# Mutational analysis of a nanobody designed against profilin-1

Target, profilin-1 (pfn-1) of Caenorhabditis elegans: MSGWNAYIDTMTAAAPSIKRCAIVGAADGSVWARTEADNVFKASEEELKTFVALFNDVTQVPAKGADIEGVHYVVPRTEESLIFGKKENTGFFAVKTKSAVLIAVYEGPNEVAAQVRKAVESMQTYLNNAGY

Starting binder, a 118-residue nanobody (VHH): EVQLVESGGGLVQPGGSLTLSCAASGFTFDDYALAWYRQAPGKKRELVAGISTGGDTVYKDSVKGRFTISRDNAKNSVYLQMNSLRAEDTAVYYCAAPSPEGYGFDYWGQGTLVTVSS

Computed backbone of the complex, before any changes:
Amino acid sequence: MSGWNAYIDTMTAAAPSIKRCAIVGAADGSVWARTEADNVFKASEEELKTFVALFNDVTQVPAKGADIEGVHYVVPRTEESLIFGKKENTGFFAVKTKSAVLIAVYEGPNEVAAQVRKAVESMQTYLNNAGY
Amino acid sequence: EVQLVESGGGLVQPGGSLTLSCAASGFTFDDYALAWYRQAPGKKRELVAGISTGGDTVYKDSVKGRFTISRDNAKNSVYLQMNSLRAEDTAVYYCAAPSPEGYGFDYWGQGTLVTVSS
């Protein structure tokens, strides 16, 4: 799993407004890689297991929102492989690949959100094409 | 065509209360989360409160306990009850809804001005 850290670096370099991010197993929420040190992605195993299970039926998510790192976000809407949430001047994007869920937590306005989404979806496409 | 029309703004003394209303049309109101944003002079718009389709809420930390967002799906309306108002709450308040193709709250009303001043 140490090679997965390069993908974390790629996403954070592509969208500097990303403050924390992680790559987790889609089946169980196991952490494959995450931001560390000064920007540790701090989500418990139980929280991540609950979070990735949201992708089993994304249509239910807008009704109750989502929790990441102990923070509750309103989810305006979803797409089949995409969940995003808002709280204050922060938000998250999460996308599902064949085997993983990519999660990015960011700060900033709507212009920043589009940049974050682009970075995360580019990695989603790359991982899907690589069979992950 | 999506329309969001805010009302209820005005001049109020510190410590006072206001209720903001937003009438929505042009979309299936029940299917979308809704939000109130505000923009103070020289500042960027910021999310103040959000409400999910199921009634769950999020708040900016500085307004938590003072502001309450609610929705009435029968009236296609969202409300912001603002109590214990402070000078820092002075702003134009916007009702906001997501677009089907956007990645945030992309539809906005014209806004309603709240001025908190003695």

The site spans target strands and the neighbouring loops and helices. In the starting complex, CDR2 meets target P62, A63 and H72 to V74, the framework meets target K87 and E88, and CDR3 extends from target P76 and R77 to K86, F93 and R117. Residues are numbered sequentially along each chain, not by an antibody scheme. All structures and outcomes are computed predictions of the interface, not measurements. Each variant is built on and compared with the reference, the best design so far.

## 1. A33S, T57W and F105W

The A33S/T57W/F105W variant, set against the starting design, is predicted to be a far weaker binder. Originally, binder A33 rests on target P76, T57 grazes target H72, and F105 lies against target V74, P76 and K86. The variant cannot be placed reliably, so its contacts are unknown. The bulky tryptophans may crowd the interface, but no mutation can be singled out. The starting design remains the reference.

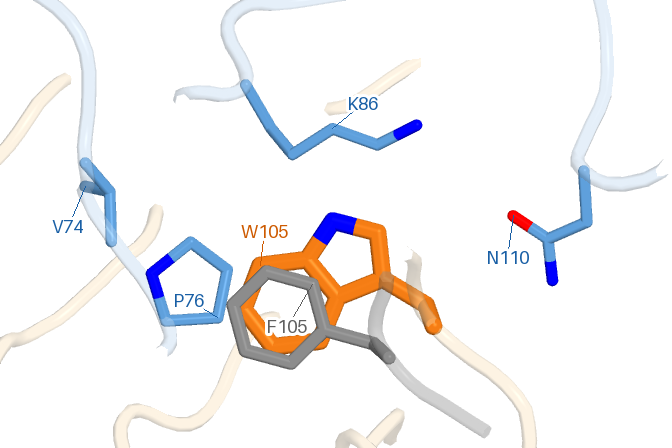
Binder F105W is shown with target V74, P76, K86 and N110, with the old side chain gray, the new one orange and target residues blue. The close-ups each come from a single predicted structure, whose polar contacts are dashed; the text counts only contacts that most of the models share.

## 2. G102Y and Y103F

The binder is modified through G102Y and Y103F, and its predicted affinity falls sharply. In the reference, the G102 backbone hydrogen-bonds to target R77, while Y103 contacts target F93 and R117 and hydrogen-bonds to the latter. The new pose is too uncertain to interpret. Either a ring in place of glycine or the loss of the tyrosine hydroxyl could disturb CDR3. Neither mutation is kept.

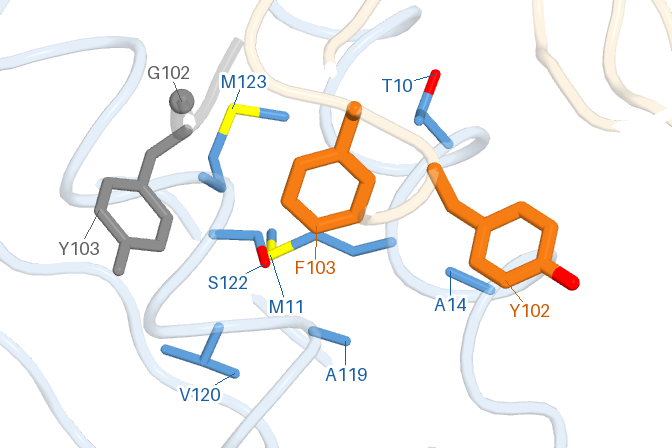
Binder Y103F and G102Y are shown with the old binder laid onto the new pose, near target T10, M11, A14, V120 and M123.

## 3. Y32W, T53S and K60M

Together, Y32W, T53S and K60M are expected to raise affinity for the target. In CDR1, either ring at position 32 only brushes target P76. In CDR2, S53 keeps the backbone hydrogen bond with target P62 but lacks threonine's bond to the target A63 backbone. Framework M60 still lies against target E88, without lysine's salt bridge. These losses do not explain the gain. All three mutations enter the reference.

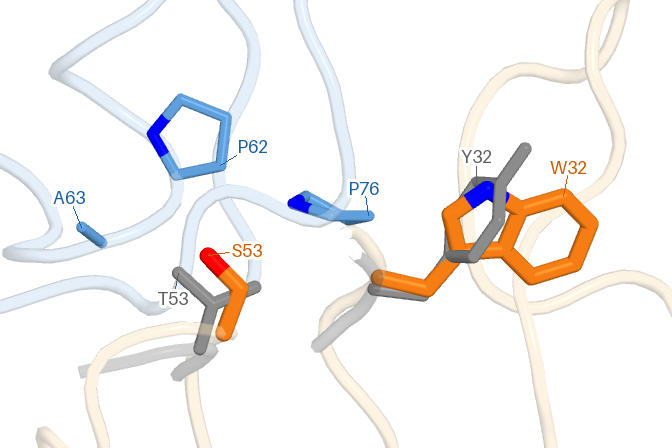
Binder T53S and Y32W are shown with target P62, A63 and P76.

## 4. W32Y, E101D and G102S

Given W32Y, E101D and G102S, the model expects diminished binding. Binder positions 32 and 101 stay at the fringe of target P76 and R77, respectively. S102 preserves the backbone bond to target R77, and binder Y103 gains contact with target E79. The contacts offer no clear cause, although serine may restrict a loop shape that glycine allows. The reference is unchanged.

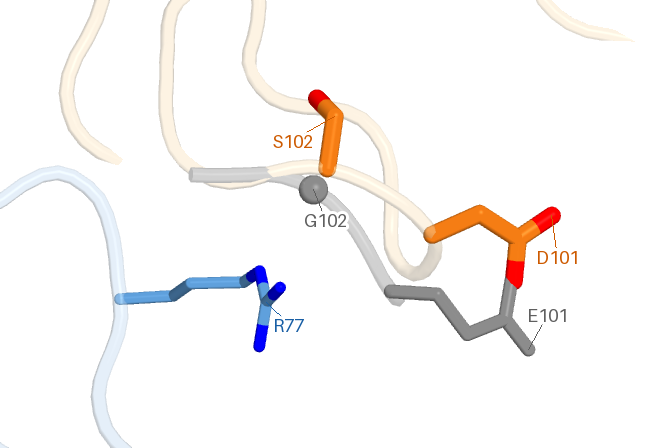
Binder G102S and E101D are shown with target R77.

## 5. S52G, S99T and P100S

In the S52G/S99T/P100S variant, predicted binding is far stronger than in the reference. In CDR2, S52 touches target A63 and hydrogen-bonds to its backbone, whereas G52 only skims target P62 and V74. In CDR3, positions 99 and 100 keep their backbone bonds to target R77.

The gains appear elsewhere: binder W32 and P98 settle against target R77, and A33 forms a backbone-to-backbone hydrogen bond with target P76. Removing a side chain at 52 or a rigid proline at 100 may let the loops seat more closely, although their contributions are not separated. This variant becomes the reference.

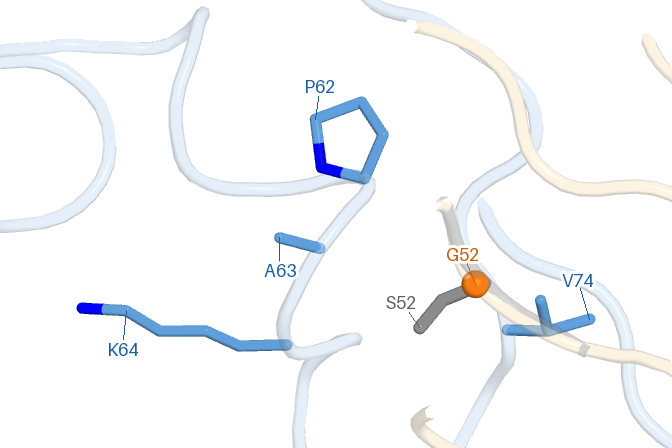
Binder S52G is shown with target P62, A63, K64 and V74.

## 6. G102S

If G102S is made alone, binding is predicted to be poorer. The G102 backbone now hydrogen-bonds to both target R77 and R117, but serine retains only the R77 bond. Binder Y103 leaves target A113 for E79 and L82, P98 loses target R77, and L47 loses target K86. Even a small side chain appears to reshape the loop, which would fit the outcomes of variants 2 and 4. Glycine stays.

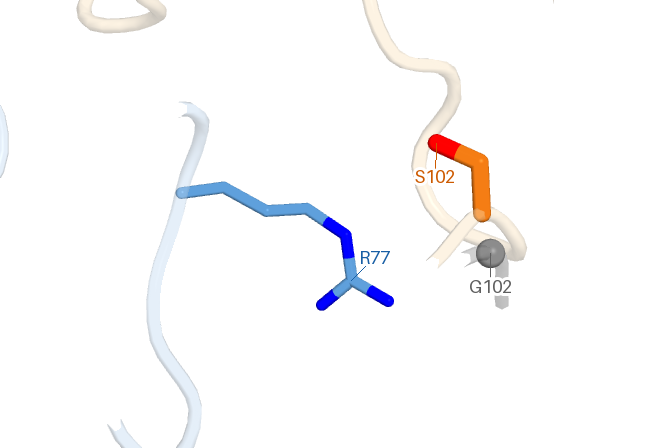
Binder G102S is shown with target R77.

## 7. S53T and S100D

The S53T/S100D variant, set against the reference, is predicted to be a roughly equivalent binder. At position 53, serine and threonine both hydrogen-bond to the target P62 and A63 backbones in this background. D100 keeps the backbone bond to target R77. Binder Y103 gains a backbone bond to target K86, perhaps offsetting contacts lost by binder W32, A33 and L47. The pair is not adopted.

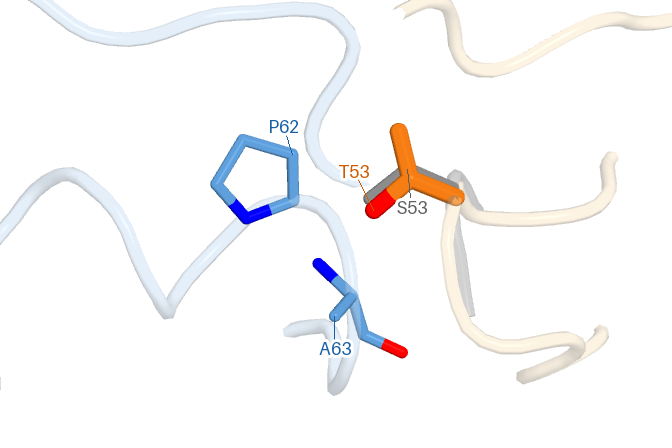
Binder S53T is shown with target P62 and A63.

## 8. W32Y and S53T

The binder is modified through W32Y and S53T, and its computed affinity holds about steady. Tryptophan leans on target R77, whereas the smaller tyrosine only grazes target P76. T53 keeps serine's hydrogen bonds and adds contact with target P62, which may compensate for this and for losses at binder A33, P98 and F105. The reference retains W32 and S53.

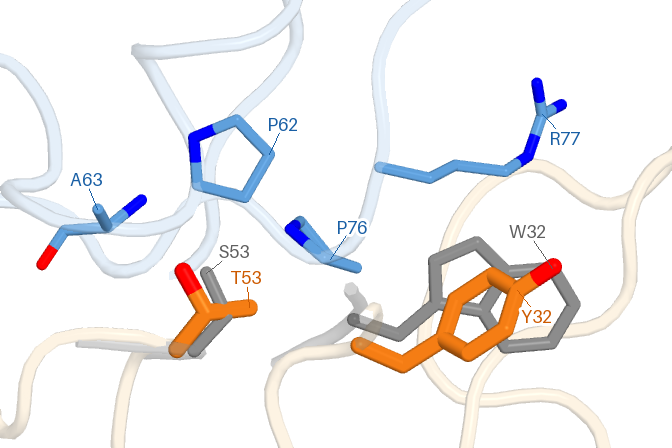
Binder S53T and W32Y are shown with target P62, A63, P76 and R77.

## 9. L34M and I51V

L34M and I51V are expected to leave affinity essentially intact. Position 34 in CDR1 makes no lasting target contact with either side chain, and position 51 in CDR2 only skims target V74 before and after. Conservative hydrophobic exchanges seem tolerated where so little touches the target. Neither is carried forward.

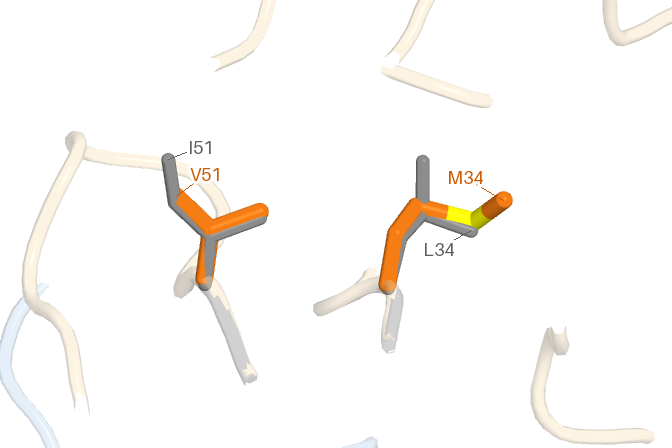
Binder I51V and L34M are shown, with no target residue close enough to draw.

## 10. S100D and Y103L

Given S100D and Y103L, the model expects slightly improved binding. D100 preserves the backbone bond to target R77 and brings a negative charge near that arginine. L103 keeps tyrosine's contacts with target helix residues A113, A114 and R117, whose methyl and methylene groups suit an aliphatic side chain, but no longer reaches target F93. Binder G102 loses its bond to target R77. The contacts alone do not account for the small gain. Both mutations join the reference.

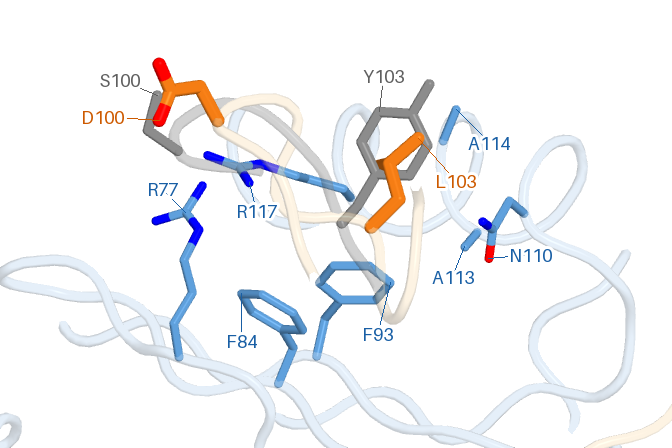
Binder Y103L and S100D are shown with target R77, F93, A113, A114 and R117.

## 11. D100S

In the D100S variant, modelled binding is weaker than in the reference. Both residues bond to target R77 through the backbone. Binder G102 regains target R77 and L103 gains target F93, but W32 loses contact with target R77, D56 its packing against target H72, and D61 its backbone bond to target E88.

Aspartate may help by complementing the arginine's charge, although no salt bridge is seen. Any benefit seems to depend on context, since S100D brings no net gain alongside S53T in variant 7. D100 stays.

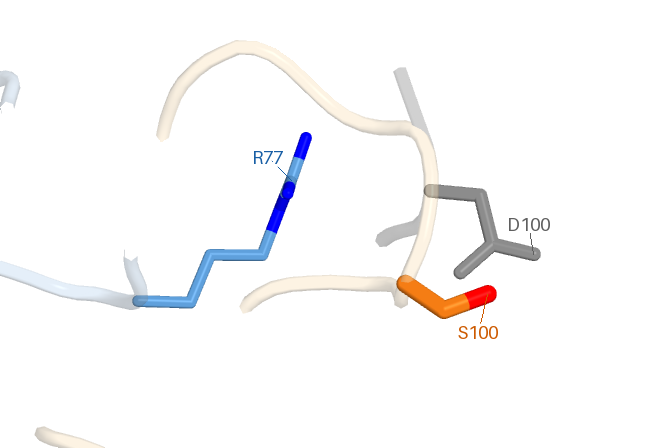
Binder D100S is shown with target R77.

## 12. G104L

If G104L is made, binding is predicted to be far poorer. This CDR3 glycine lightly touches target P76, F84 and K86, whereas leucine presses against target F84, F93, N110 and A113. Binder L103 picks up target R77 and T78, and G102 bonds to target R77. However, binder T99 loses its bond to that arginine, and framework L47 loses target K86 and K87. The added bulk probably wins local contacts at the expense of the overall fit. Glycine is retained.

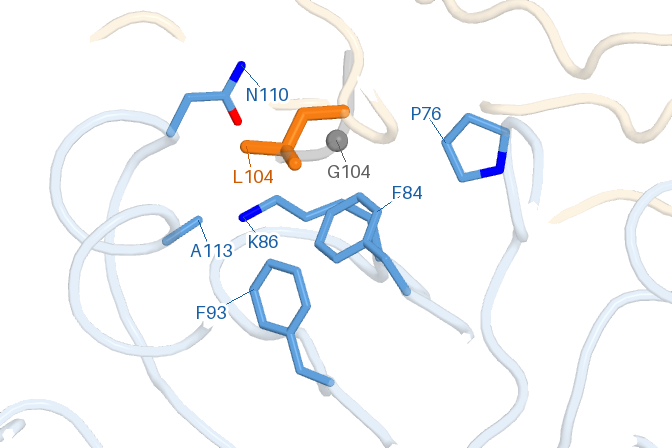
Binder G104L is shown with target P76, F84, K86, F93, N110 and A113.

## 13. L103Y

The L103Y variant, set against the reference, is predicted to bind about equally well. Both side chains cover target A113, A114 and R117. Binder G102 recovers its bond to target R77, while W32 loses that residue and E101 loses its backbone bond to target R117. Taken with variant 11, this suggests that the slight gain in variant 10 owes more to D100 than to L103. The reference keeps leucine.

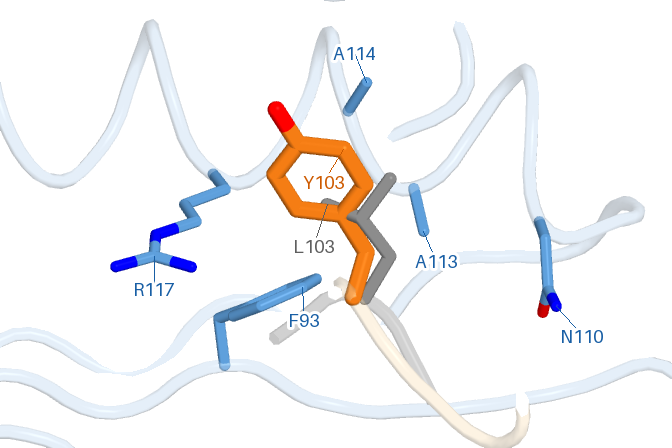
Binder L103Y is shown with target F93, N110, A113, A114 and R117.

## 14. L34M

The binder is modified through L34M alone, and its predicted affinity is about the same. Neither residue engages the target consistently, in agreement with variant 9. The mutation is not kept.

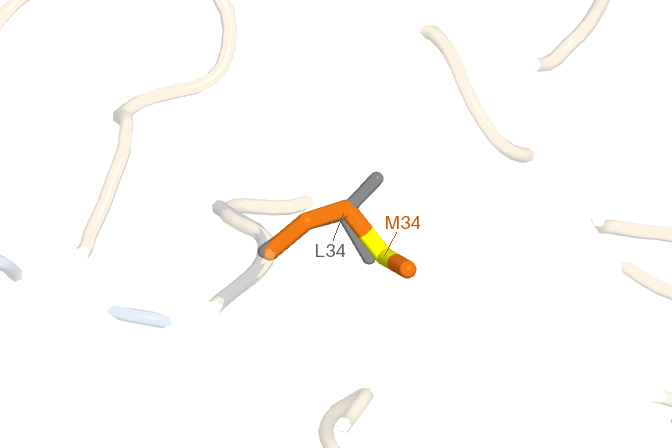
Binder L34M is shown, with no target residue near enough to draw.

## 15. D31T and L103Y

D31T and L103Y are expected to leave affinity largely unchanged. In CDR1, D31 grazes target P62, and T31 remains peripheral, brushing target P76 as well. Y103 contacts target F93 instead of A113 while keeping A114 and R117. The shifts at binder W32, E101 and G102 repeat those of variant 13, suggesting that D31T has little effect. The reference stands.

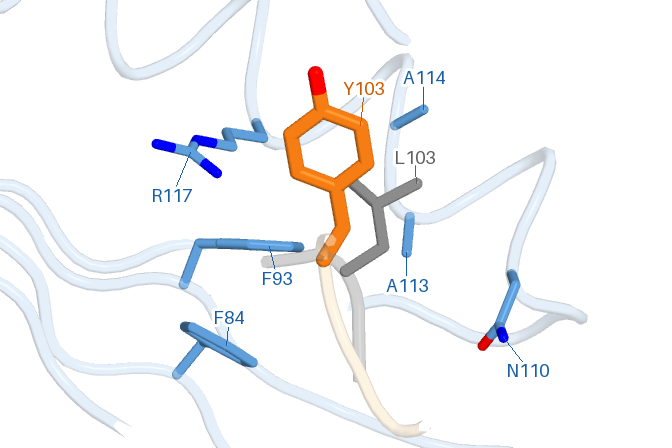
Binder L103Y is shown with target F84, F93, N110, A113, A114 and R117.

## Final design and target preferences

The best design overall is variant 10: EVQLVESGGGLVQPGGSLTLSCAASGFTFDDWALAWYRQAPGKKRELVAGIGSGGDTVYMDSVKGRFTISRDNAKNSVYLQMNSLRAEDTAVYYCAAPTDEGLGFDYWGQGTLVTVSS

It differs from the start by Y32W, S52G, T53S, K60M, S99T, P100D and Y103L. It is predicted to bind far better, and its interface is modelled with confidence.

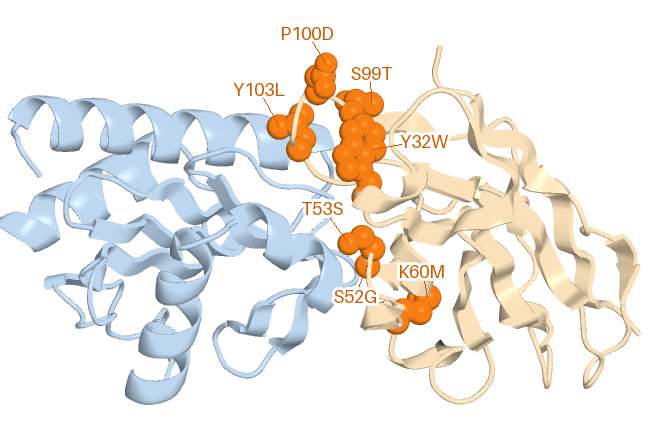
The final complex is shown with the target pale blue, the binder pale orange and side chains that differ from the start as orange spheres.

The predictions favor a CDR3 that offers its backbone to the target's arginines, with positions 99 and 100 bonding to R77 and positions 101 and 102 to R117. Aspartate is preferred to serine at 100 in the final background, and either leucine or tyrosine at 103 covers the target helix. Binder A33, P98 and F105 supply nonpolar surface around target P76, while F105 and D106 hydrogen-bond to target N110.

In CDR2, a small hydroxyl residue at 53 suits the target P62 and A63 backbones, polar D56 bonds to target H72, and nonpolar V58 lies along that strand. Framework L47, M60 and acidic D61 meet target K86 to E88, with D61 forming a salt bridge to target K87. These roles rest on modelled contacts rather than isolated mutations.

The largest predicted gain comes from G52, T99 and S100 together, apparently through closer seating of neighbouring residues. The predictions disfavor the A33S/T57W/F105W combination and every replacement tried for binder G102 and G104. They favor keeping both glycines, even where a larger side chain would touch more of the target.